# Nanobody mutations at the interface with a DUF6883 domain-containing protein

The target is a DUF6883 domain-containing protein from the Terrabacteria group. Its site combines a helical surface with neighbouring strands and loops, and the binder is a nanobody of 119 residues.

Target sequence: MNAPARLEFPIAKAQYLFSSAAEAGVGGDKQKFWREVMGFESPEAIRDAIIAQISLELLQPVGQNDYGERYQAIILVTGRSGVSWQIRTGWIVLFGEDIARFVTAFPQRFGRQQ

Starting binder: EVQLVESGGGLVQPGGSLTLSCAASGSVSLIKSMAWYRQAPGKKRELVAGINKAGITTYMDSVKGRFTISRDNAKNSVYLQMNSLRAEDTAVYYCAAAVLRSSTITHYWGQGTLVTVSS

Modelled complex:
Amino acid sequence: MNAPARLEFPIAKAQYLFSSAAEAGVGGDKQKFWREVMGFESPEAIRDAIIAQISLELLQPVGQNDYGERYQAIILVTGRSGVSWQIRTGWIVLFGEDIARFVTAFPQRFGRQQ
Amino acid sequence: EVQLVESGGGLVQPGGSLTLSCAASGSVSLIKSMAWYRQAPGKKRELVAGINKAGITTYMDSVKGRFTISRDNAKNSVYLQMNSLRAEDTAVYYCAAAVLRSSTITHYWGQGTLVTVSS
């Protein structure tokens, strides 16, 4: 399987990150992270912030599912407040395609370990 | 689409300074962010500094306080002011631009400019 040639990030995925219902039932700070900790005021701002840091060369394969090859990239994202976080981004390349499609993103662990 | 031309690399002594420039041309209205990456021999390419359309900047930890990224929107150019240079800053520096069309993100890269920090 060839490495992906393009990245796709539909706005609906950023809307999911921005929504207060994103990760419903998940504990703690995920629902508030993008809007409150990072200070993003729109889904577009979240997508733009990820776009600023992502590149195809950062994607690392993490296995397959029934639909395709999964990839991840850990990137440093700076919010409107100037705070920077390591963000784990998840991507999927559907079988037969060469496009890595954004799936989700979340902060890499609370409390940075050494 | 987008063409990037870097300049400003060279040989400099430790503690010295250099300014890198990157001019973008082509479909520049679609650029969402520009950044400087570097790659030393045998190492992976790494993000050094980035700046988006809103002027928000990001720096890798080892350059914070020494390097400053800035942008001139009228010239569609970004600059990297590198101060207090160290031997570990030796690398080929690449300008990159991230373009968004609909939902597709495309990265464009310059050819690279070599920075050598050596006594």

All structures and changes in binding described here are computed, and none is measured. Residues are numbered sequentially along each chain, not by an antibody scheme, and belong to the binder unless marked as the target's. Each round mutates the template, the best design so far, usually within its binding loops, CDR1 to CDR3.

1. Lys32Tyr/Leu100Val/Thr104Lys alters CDR1 and CDR3. Lys32 forms a salt bridge with target Asp48, Leu100 rests against target Arg47 and Ile51, and Thr104 hydrogen-bonds to target Glu8. Predicted binding with these mutations worsens greatly, and the starting design remains the template. The variant cannot be placed reliably on the target, so no contacts are available to apportion the loss.

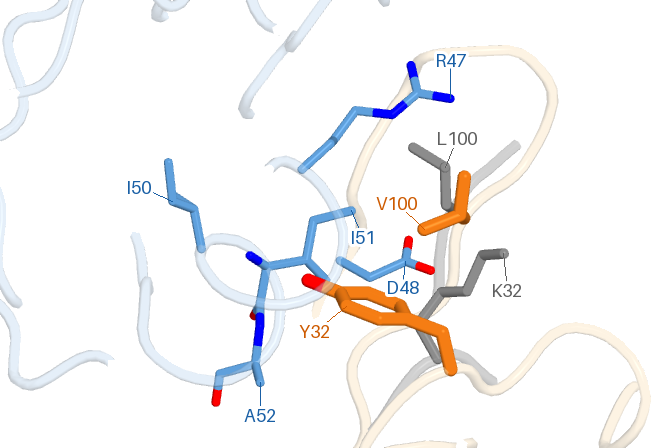
Lys32Tyr/Leu100Val overlaid on the template's pose, with old side chains gray, new ones orange and target residues, including Arg47, Asp48 and Ile51, blue. Dashes in these pictures mark polar contacts in a single prediction; the text follows the consensus of the predictions, so the two can differ.

2. Ser103Phe/His107Trp puts large aromatic groups into CDR3. Ser103 shares a backbone hydrogen bond with target Phe9, while His107 bonds to the backbone of target Ile54 and lies against target Ser55. In this model, the pair appears to leave the binder worse at binding the target, and it is dropped. No dependable pose emerges. Crowding is plausible at either position.

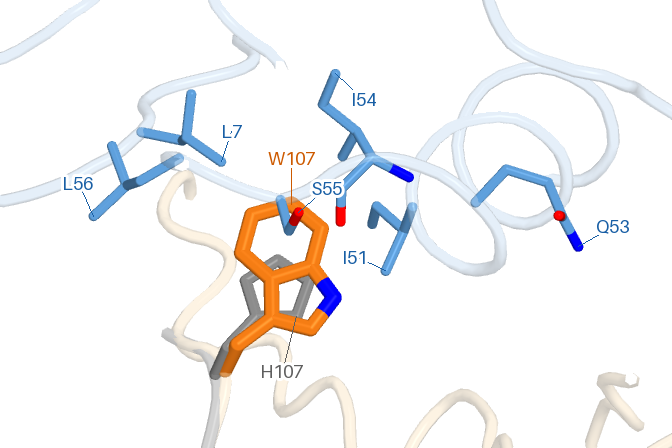
His107Trp overlaid on the template's pose, near target Ile54, Ser55 and Leu56.

3. Thr104Lys alone replaces the CDR3 residue that hydrogen-bonds to target Glu8. Carrying it, the binder is predicted to bind far worse than the template, which is kept. The variant's placement is uncertain. Although lysine might seem suited to a glutamate neighbour, its long, positive side chain may be repelled by target Arg6. This mutation could by itself account for round 1.

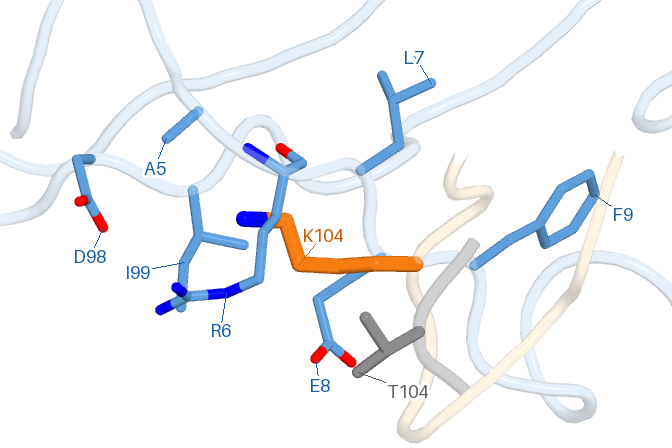
Thr104Lys overlaid on the template's pose, near target Arg6, Leu7 and Glu8.

4. Ser33Val/Ser103Glu changes a CDR1 serine touching target Ala52 and the CDR3 serine paired with the backbone of target Phe9. Modelled binding with the pair worsens, and neither mutation is retained. The bound arrangement is unresolved. Valine may crowd the helix, or glutamate may be repelled by target Glu8, but the effects cannot be separated.

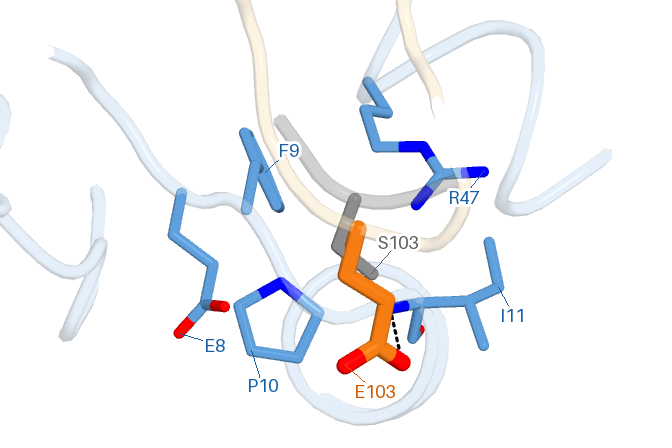
Ser103Glu with target Glu8, Phe9 and Pro10.

5. Ser33Ala/Asn52Thr/Thr57Ala trims polar side chains in CDR1 and CDR2. Ser33 touches target Ala52, Asn52 has no stable partner, and Thr57 grazes target Thr78. In this model, the set appears to leave the binder far better at binding the target, and it becomes the template. Ala33 meets target Ile51 as well as Ala52, Thr52 skims target Asp48, Ala49 and Ala52, and Ala57 stays peripheral. Framework Tyr37 gains a hydrogen bond to target Ser55, while Lys32 loses its salt bridge. Smaller, less polar side chains may seat the helix better, although no single mutation can be credited.

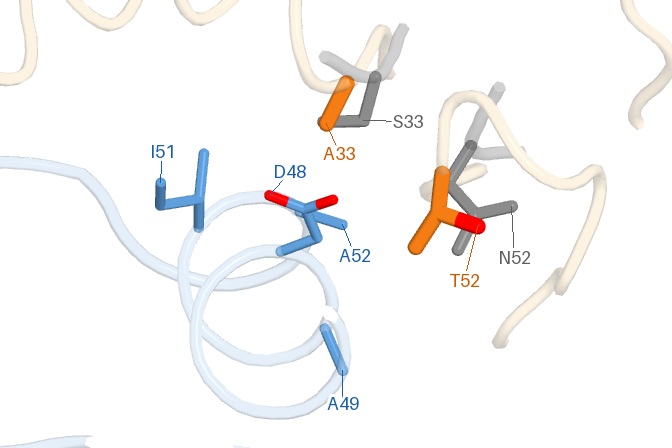
Ser33Ala/Asn52Thr with target Asp48, Ala49, Ile51 and Ala52.

6. Ile51Gly/Thr52Phe/Ala98Phe changes residues in light contact with the helix. In CDR2, Ile51 borders target Ala52 and Thr52 borders target Asp48, Ala49 and Ala52; in CDR3, Ala98 borders target Ile51. Carrying these mutations, the binder is expected to bind far worse than the template, and they are discarded. No reliable complex is obtained. The phenyl rings may obstruct the helix, and glycine may loosen CDR2.

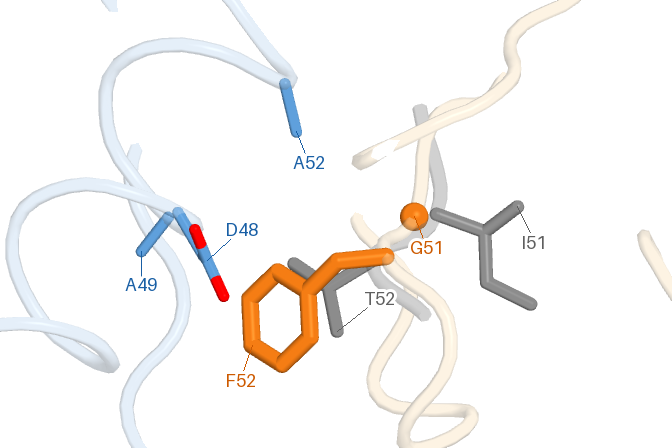
Ile51Gly/Thr52Phe with target Asp48, Ala49 and Ala52.

7. Thr58His/Ser103Ala/Thr104Leu alters contacts with the target's strands. Thr58 in CDR2 lies against target Gln53 and Leu76 and hydrogen-bonds to the backbone and side chain of target Thr78. Ser103 pairs with target Phe9, and Thr104 contacts target Arg6 and Glu8. Predicted binding with this set worsens sharply, so the template stands. His58 retains only target Gln53, Ala103 keeps its backbone bond, and Leu104 touches target Glu8 without a hydrogen bond. Losing the bonds to target Thr78 is a likely contributor.

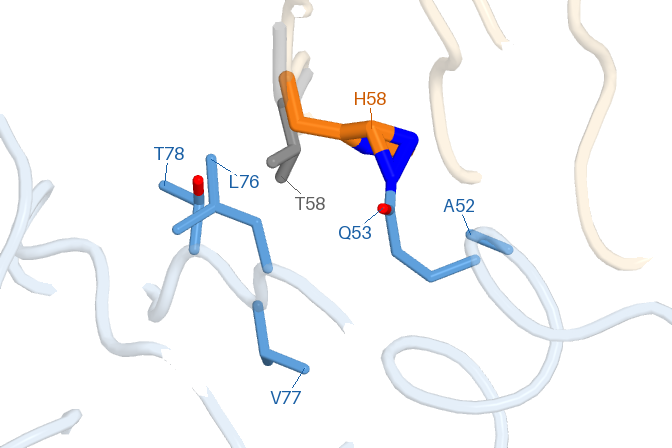
Thr58His with target Gln53, Leu76 and Thr78.

8. Thr58Ser/His107Glu removes a methyl group from the threonine beside target Leu76 and Thr78 and replaces the histidine bonded to target Ile54. In this model, the pair appears to weaken binding, and it is not kept. Ser58 preserves the hydrogen bonds but loses target Leu76. Glu107 still touches target Ser55 but bonds to the backbone of target Leu56 instead. Either the lost nonpolar contact or the shifted bond could be responsible.

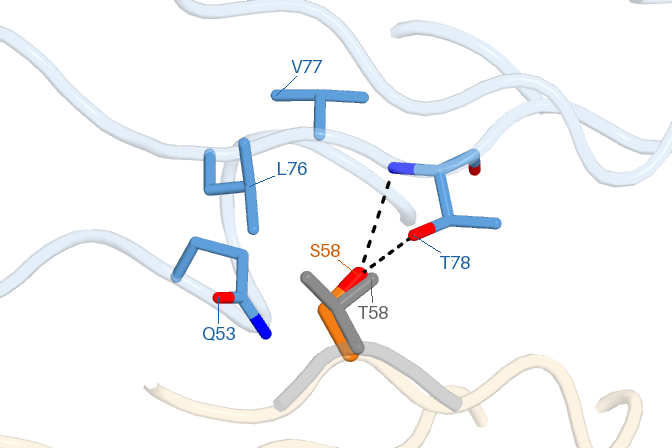
Thr58Ser with target Gln53, Leu76, Val77 and Thr78.

9. Thr58Ser/Thr104Ile/His107Arg replaces residues that hydrogen-bond to target Thr78, Glu8 and Ile54, respectively. Carrying the set, the binder is computed to bind far worse than the template, which is unchanged. Its position on the target is too uncertain to assign contacts. Arginine may be too long to reproduce the histidine's bond, but its effect is not isolated.

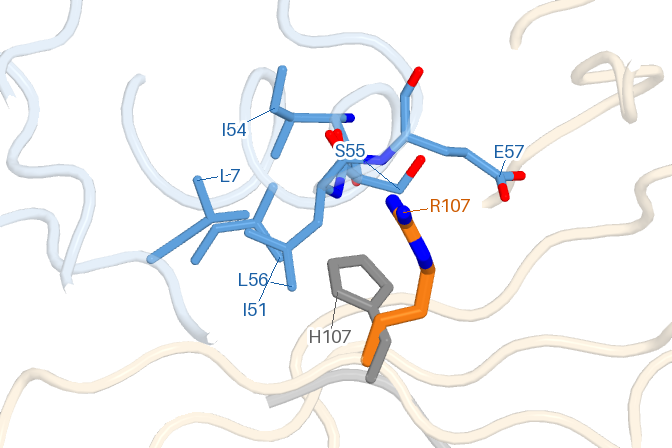
His107Arg overlaid on the template's pose, near target Ile54, Ser55 and Glu57.

10. Gly50Ile/Tyr59Arg changes CDR2, where Gly50 lightly contacts target Ala52 and Gln53 and Tyr59 brushes target Leu76. Predicted binding with the pair holds, and the template is retained. Ile50 settles against target Ala52 and Gln53, while Arg59 finds no lasting partner. Lys32 and Ala98 gain helix contacts, but Ala33, Tyr37 and Thr58 give up interactions, so gains and losses may cancel.

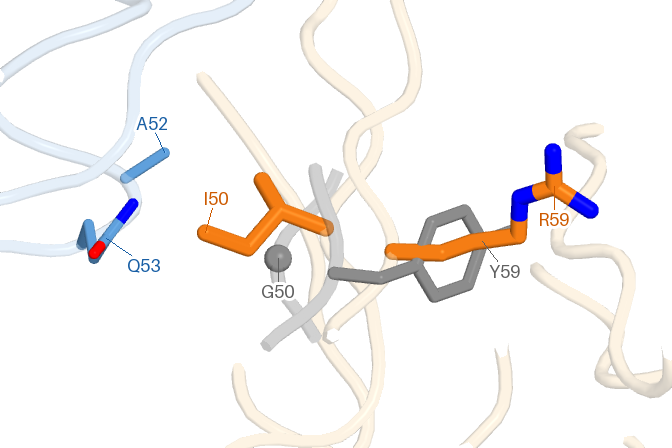
Gly50Ile/Tyr59Arg with target Ala52 and Gln53.

11. Gly50Arg/Ala57Ile/Thr58Ser also lies within CDR2. Gly50 borders target Ala52 and Gln53, Ala57 grazes target Thr78, and Thr58 bonds to that same threonine. In this model, the set appears to leave the binder far worse at binding the target, and it is rejected. No trustworthy pose results. Arginine may be hard to accommodate against the helix, and serine may again weaken packing at position 58.

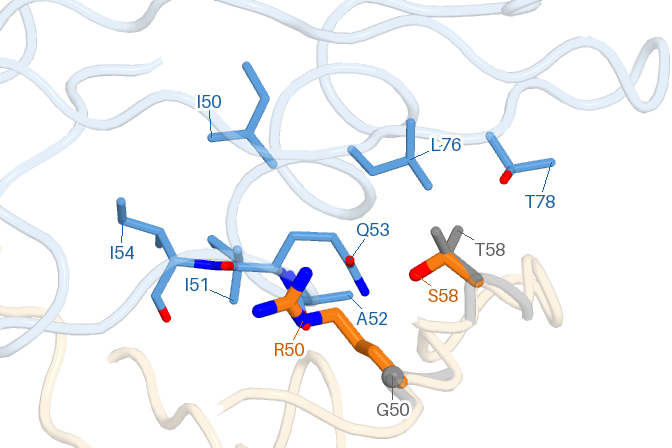
Gly50Arg/Thr58Ser overlaid on the template's pose, near target Ala52, Gln53, Leu76 and Thr78.

12. Ala35Val/Thr104Asp/Ile105Leu spans CDR1 and CDR3. Ala35 skims target Ala52, and Thr104 engages target Arg6 and Glu8. Ile105 pairs with the backbone of target Leu7 and rests against target Leu7 and Ile51. Carrying these mutations, the binder is predicted to bind worse than the template, which stays. Val35 and Leu105 keep their predecessors' contacts, but Asp104 only brushes the strand, and Tyr37 and His107 lose interactions with target Ser55. Repulsion between Asp104 and target Glu8 is one plausible cause.

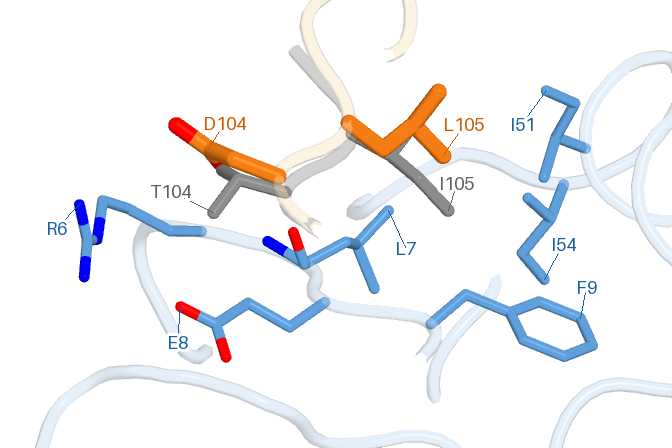
Thr104Asp/Ile105Leu with target Arg6, Leu7, Glu8 and Ile51.

13. Ser102Asn enlarges a CDR3 residue in marginal contact with target Arg47. Modelled binding with this mutation is essentially unchanged, and it is not carried forward. Asn102 remains equally peripheral, which probably explains the tolerance. The hydrogen bonds from Tyr37 to target Ser55 and from Thr104 to target Glu8 disappear, suggesting that neither is essential.

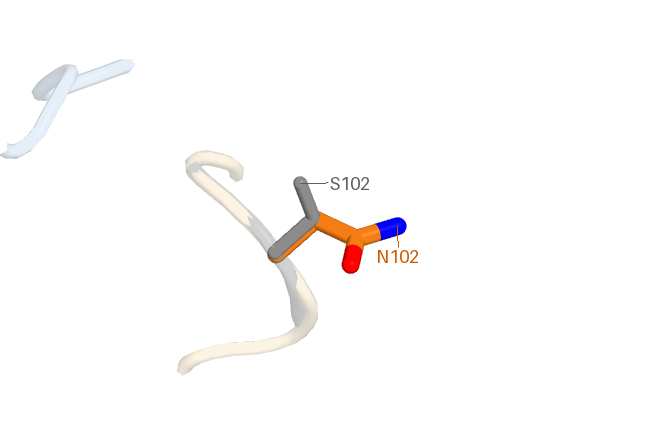
Ser102Asn, with no target residue near enough to be drawn.

14. Gly50Lys/Tyr59Phe/Ser102Asp changes lightly engaged residues: Gly50 near target Ala52 and Gln53, Tyr59 near target Leu76, and Ser102 near target Arg47. In this model, the set appears to weaken binding greatly, and the template stands. Lys50 hydrogen-bonds to the backbone of target Ala52 and Gln53, while Phe59 and Asp102 make no persistent contact. Lys32 regains its salt bridge, but Ala33, framework Leu47 and Thr58 lose packing. Burying a charge at position 50 may cost more than the new bonds return.

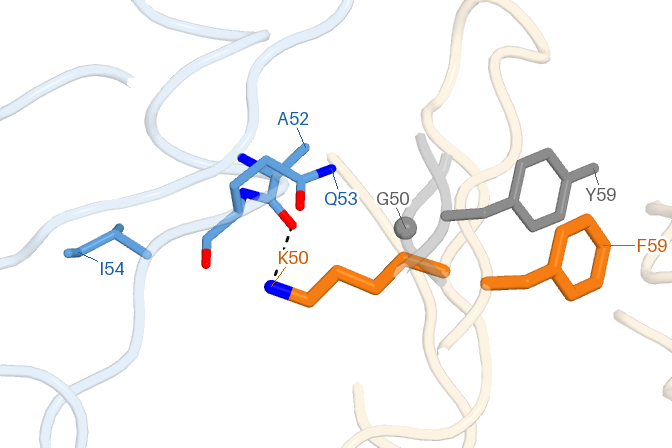
Gly50Lys/Tyr59Phe with target Ala52, Gln53 and Ile54.

15. Ile51Ala/Thr104Ile shortens a CDR2 residue that grazes target Ala52 and replaces the CDR3 threonine that touches target Arg6 and bonds to target Glu8. Carrying the pair, the binder is predicted to bind better than the template and takes its place. Ala51 stays marginal, while Ile104 lies against target Arg6 and Glu8. Isoleucine keeps threonine's strand-favouring β-branch and may cover the aliphatic stems of these charged residues. Neither mutation is tested alone, but the result suggests that the loss in round 9 involves the other changes made there.

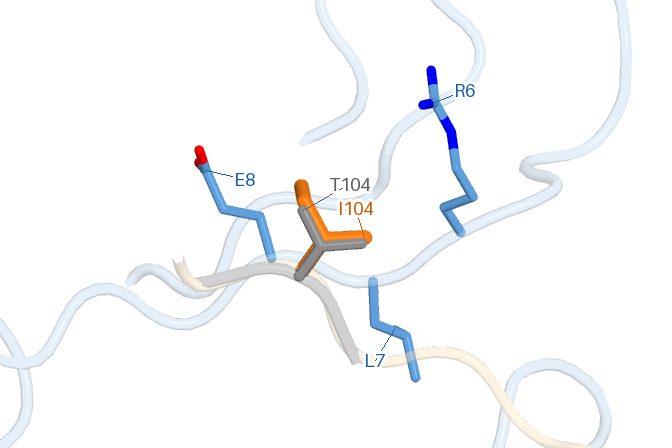
Thr104Ile with target Arg6, Leu7 and Glu8.

16. Lys32Ile replaces a CDR1 lysine that now only skims target Asp48 and Ile51. Predicted binding with this mutation improves, and the variant becomes the template. Ile32 rests against target Ile51, which Ala33 and Leu100 relinquish. Thr52, Ser103 and Ile105 gain contacts with target Ala49, Pro10 and Phe9, respectively. A compact hydrophobic side chain probably suits this patch better than a flexible charge without a steady partner.

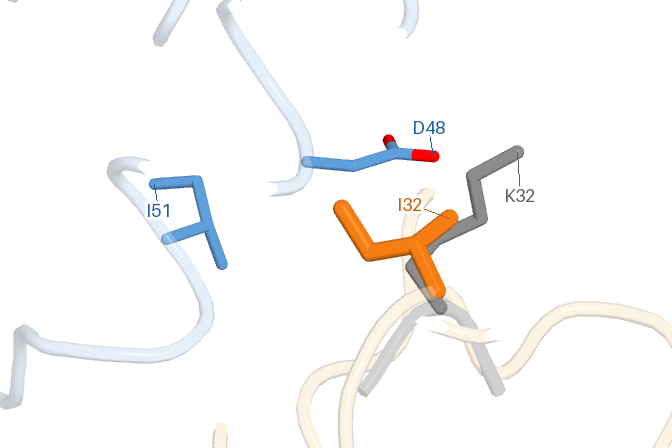
Lys32Ile with target Asp48 and Ile51.

17. Ile105Val shortens the CDR3 residue that pairs with the backbone of target Leu7 and contacts target Leu7, Phe9 and Ile51. In this model, it appears to leave the binder no better or worse at binding the target, so isoleucine stays. Val105 keeps the backbone bond and target Ile51 but loses the other packing, while Ser103 gains a hydrogen bond to target Glu8. Backbone pairing may matter more here than exact side-chain size.

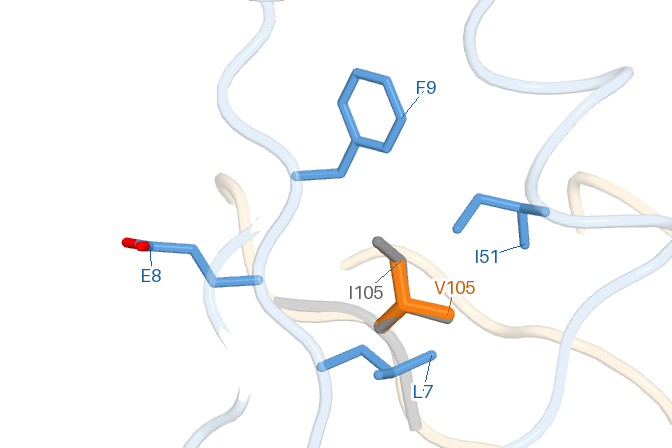
Ile105Val with target Leu7, Phe9 and Ile51.

18. Ser103Trp enlarges the CDR3 serine that pairs with the backbone of target Phe9 and sits against target Pro10. Carrying it, the binder is expected to bind far worse than the template, and it is discarded. The variant has no well-defined bound position. The indole ring probably lacks room where the backbones approach, consistent with the losses that accompany phenylalanine and glutamate here.

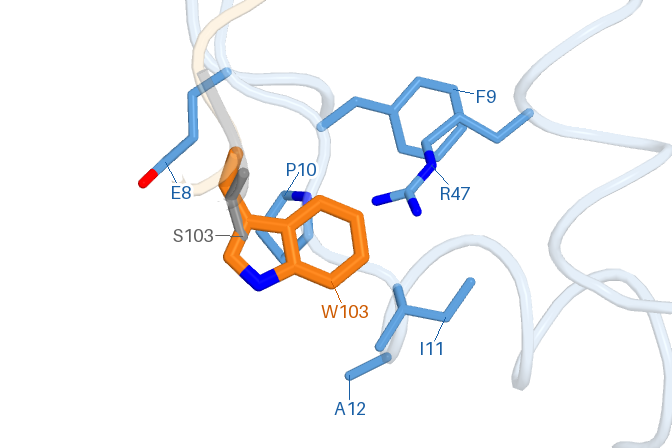
Ser103Trp overlaid on the template's pose, near target Glu8, Phe9 and Pro10.

The best design is that of round 16, which carries Lys32Ile/Ser33Ala/Ile51Ala/Asn52Thr/Thr57Ala/Thr104Ile. It is predicted to bind far better than the start, with a confidently modelled interface.

Final binder: EVQLVESGGGLVQPGGSLTLSCAASGSVSLIIAMAWYRQAPGKKRELVAGATKAGIATYMDSVKGRFTISRDNAKNSVYLQMNSLRAEDTAVYYCAAAVLRSSIITHYWGQGTLVTVSS

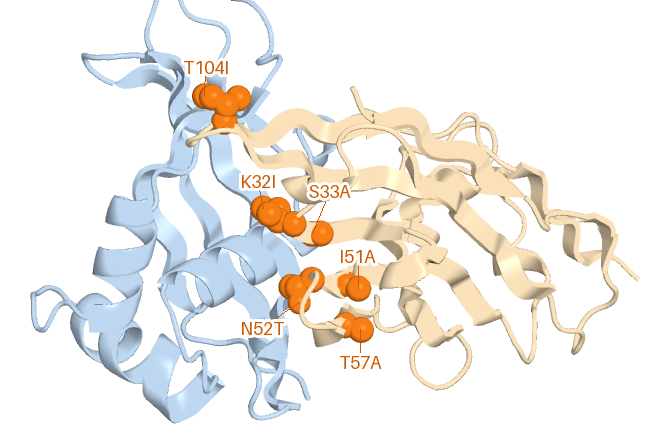
The final complex, with the target pale blue, the binder pale orange and side chains that differ from the start as orange spheres.

Against the target helix spanning Arg47 to Gln53, the predictions favour compact, uncharged side chains: isoleucine at binder position 32 and, as part of a jointly tested set, alanine at 33 and threonine at 52. Covering target Ile51 appears more useful than a salt bridge to target Asp48. Nearby, they favour Thr58, whose hydroxyl can bond to target Thr78 while its methyl group appears to support contact with target Leu76. Every variant replacing it fares worse, though always with other mutations present.

Along target Arg6 to Pro10, the predictions favour a CDR3 that pairs backbone to backbone, with a small serine at 103, a β-branched nonpolar residue at 104, and isoleucine or valine at 105. His107 and framework Tyr37 and Trp109 surround target Ser55, and framework Arg45 forms a salt bridge with target Glu57, although these framework positions are untested.

The clearest substitutions to avoid are tryptophan at 103 and lysine at 104, each sufficient for a large predicted loss. Combined mutations also argue, less directly, against positive charge at 50, aromatic bulk at 52 or 98, aspartate at 104 and replacement of His107.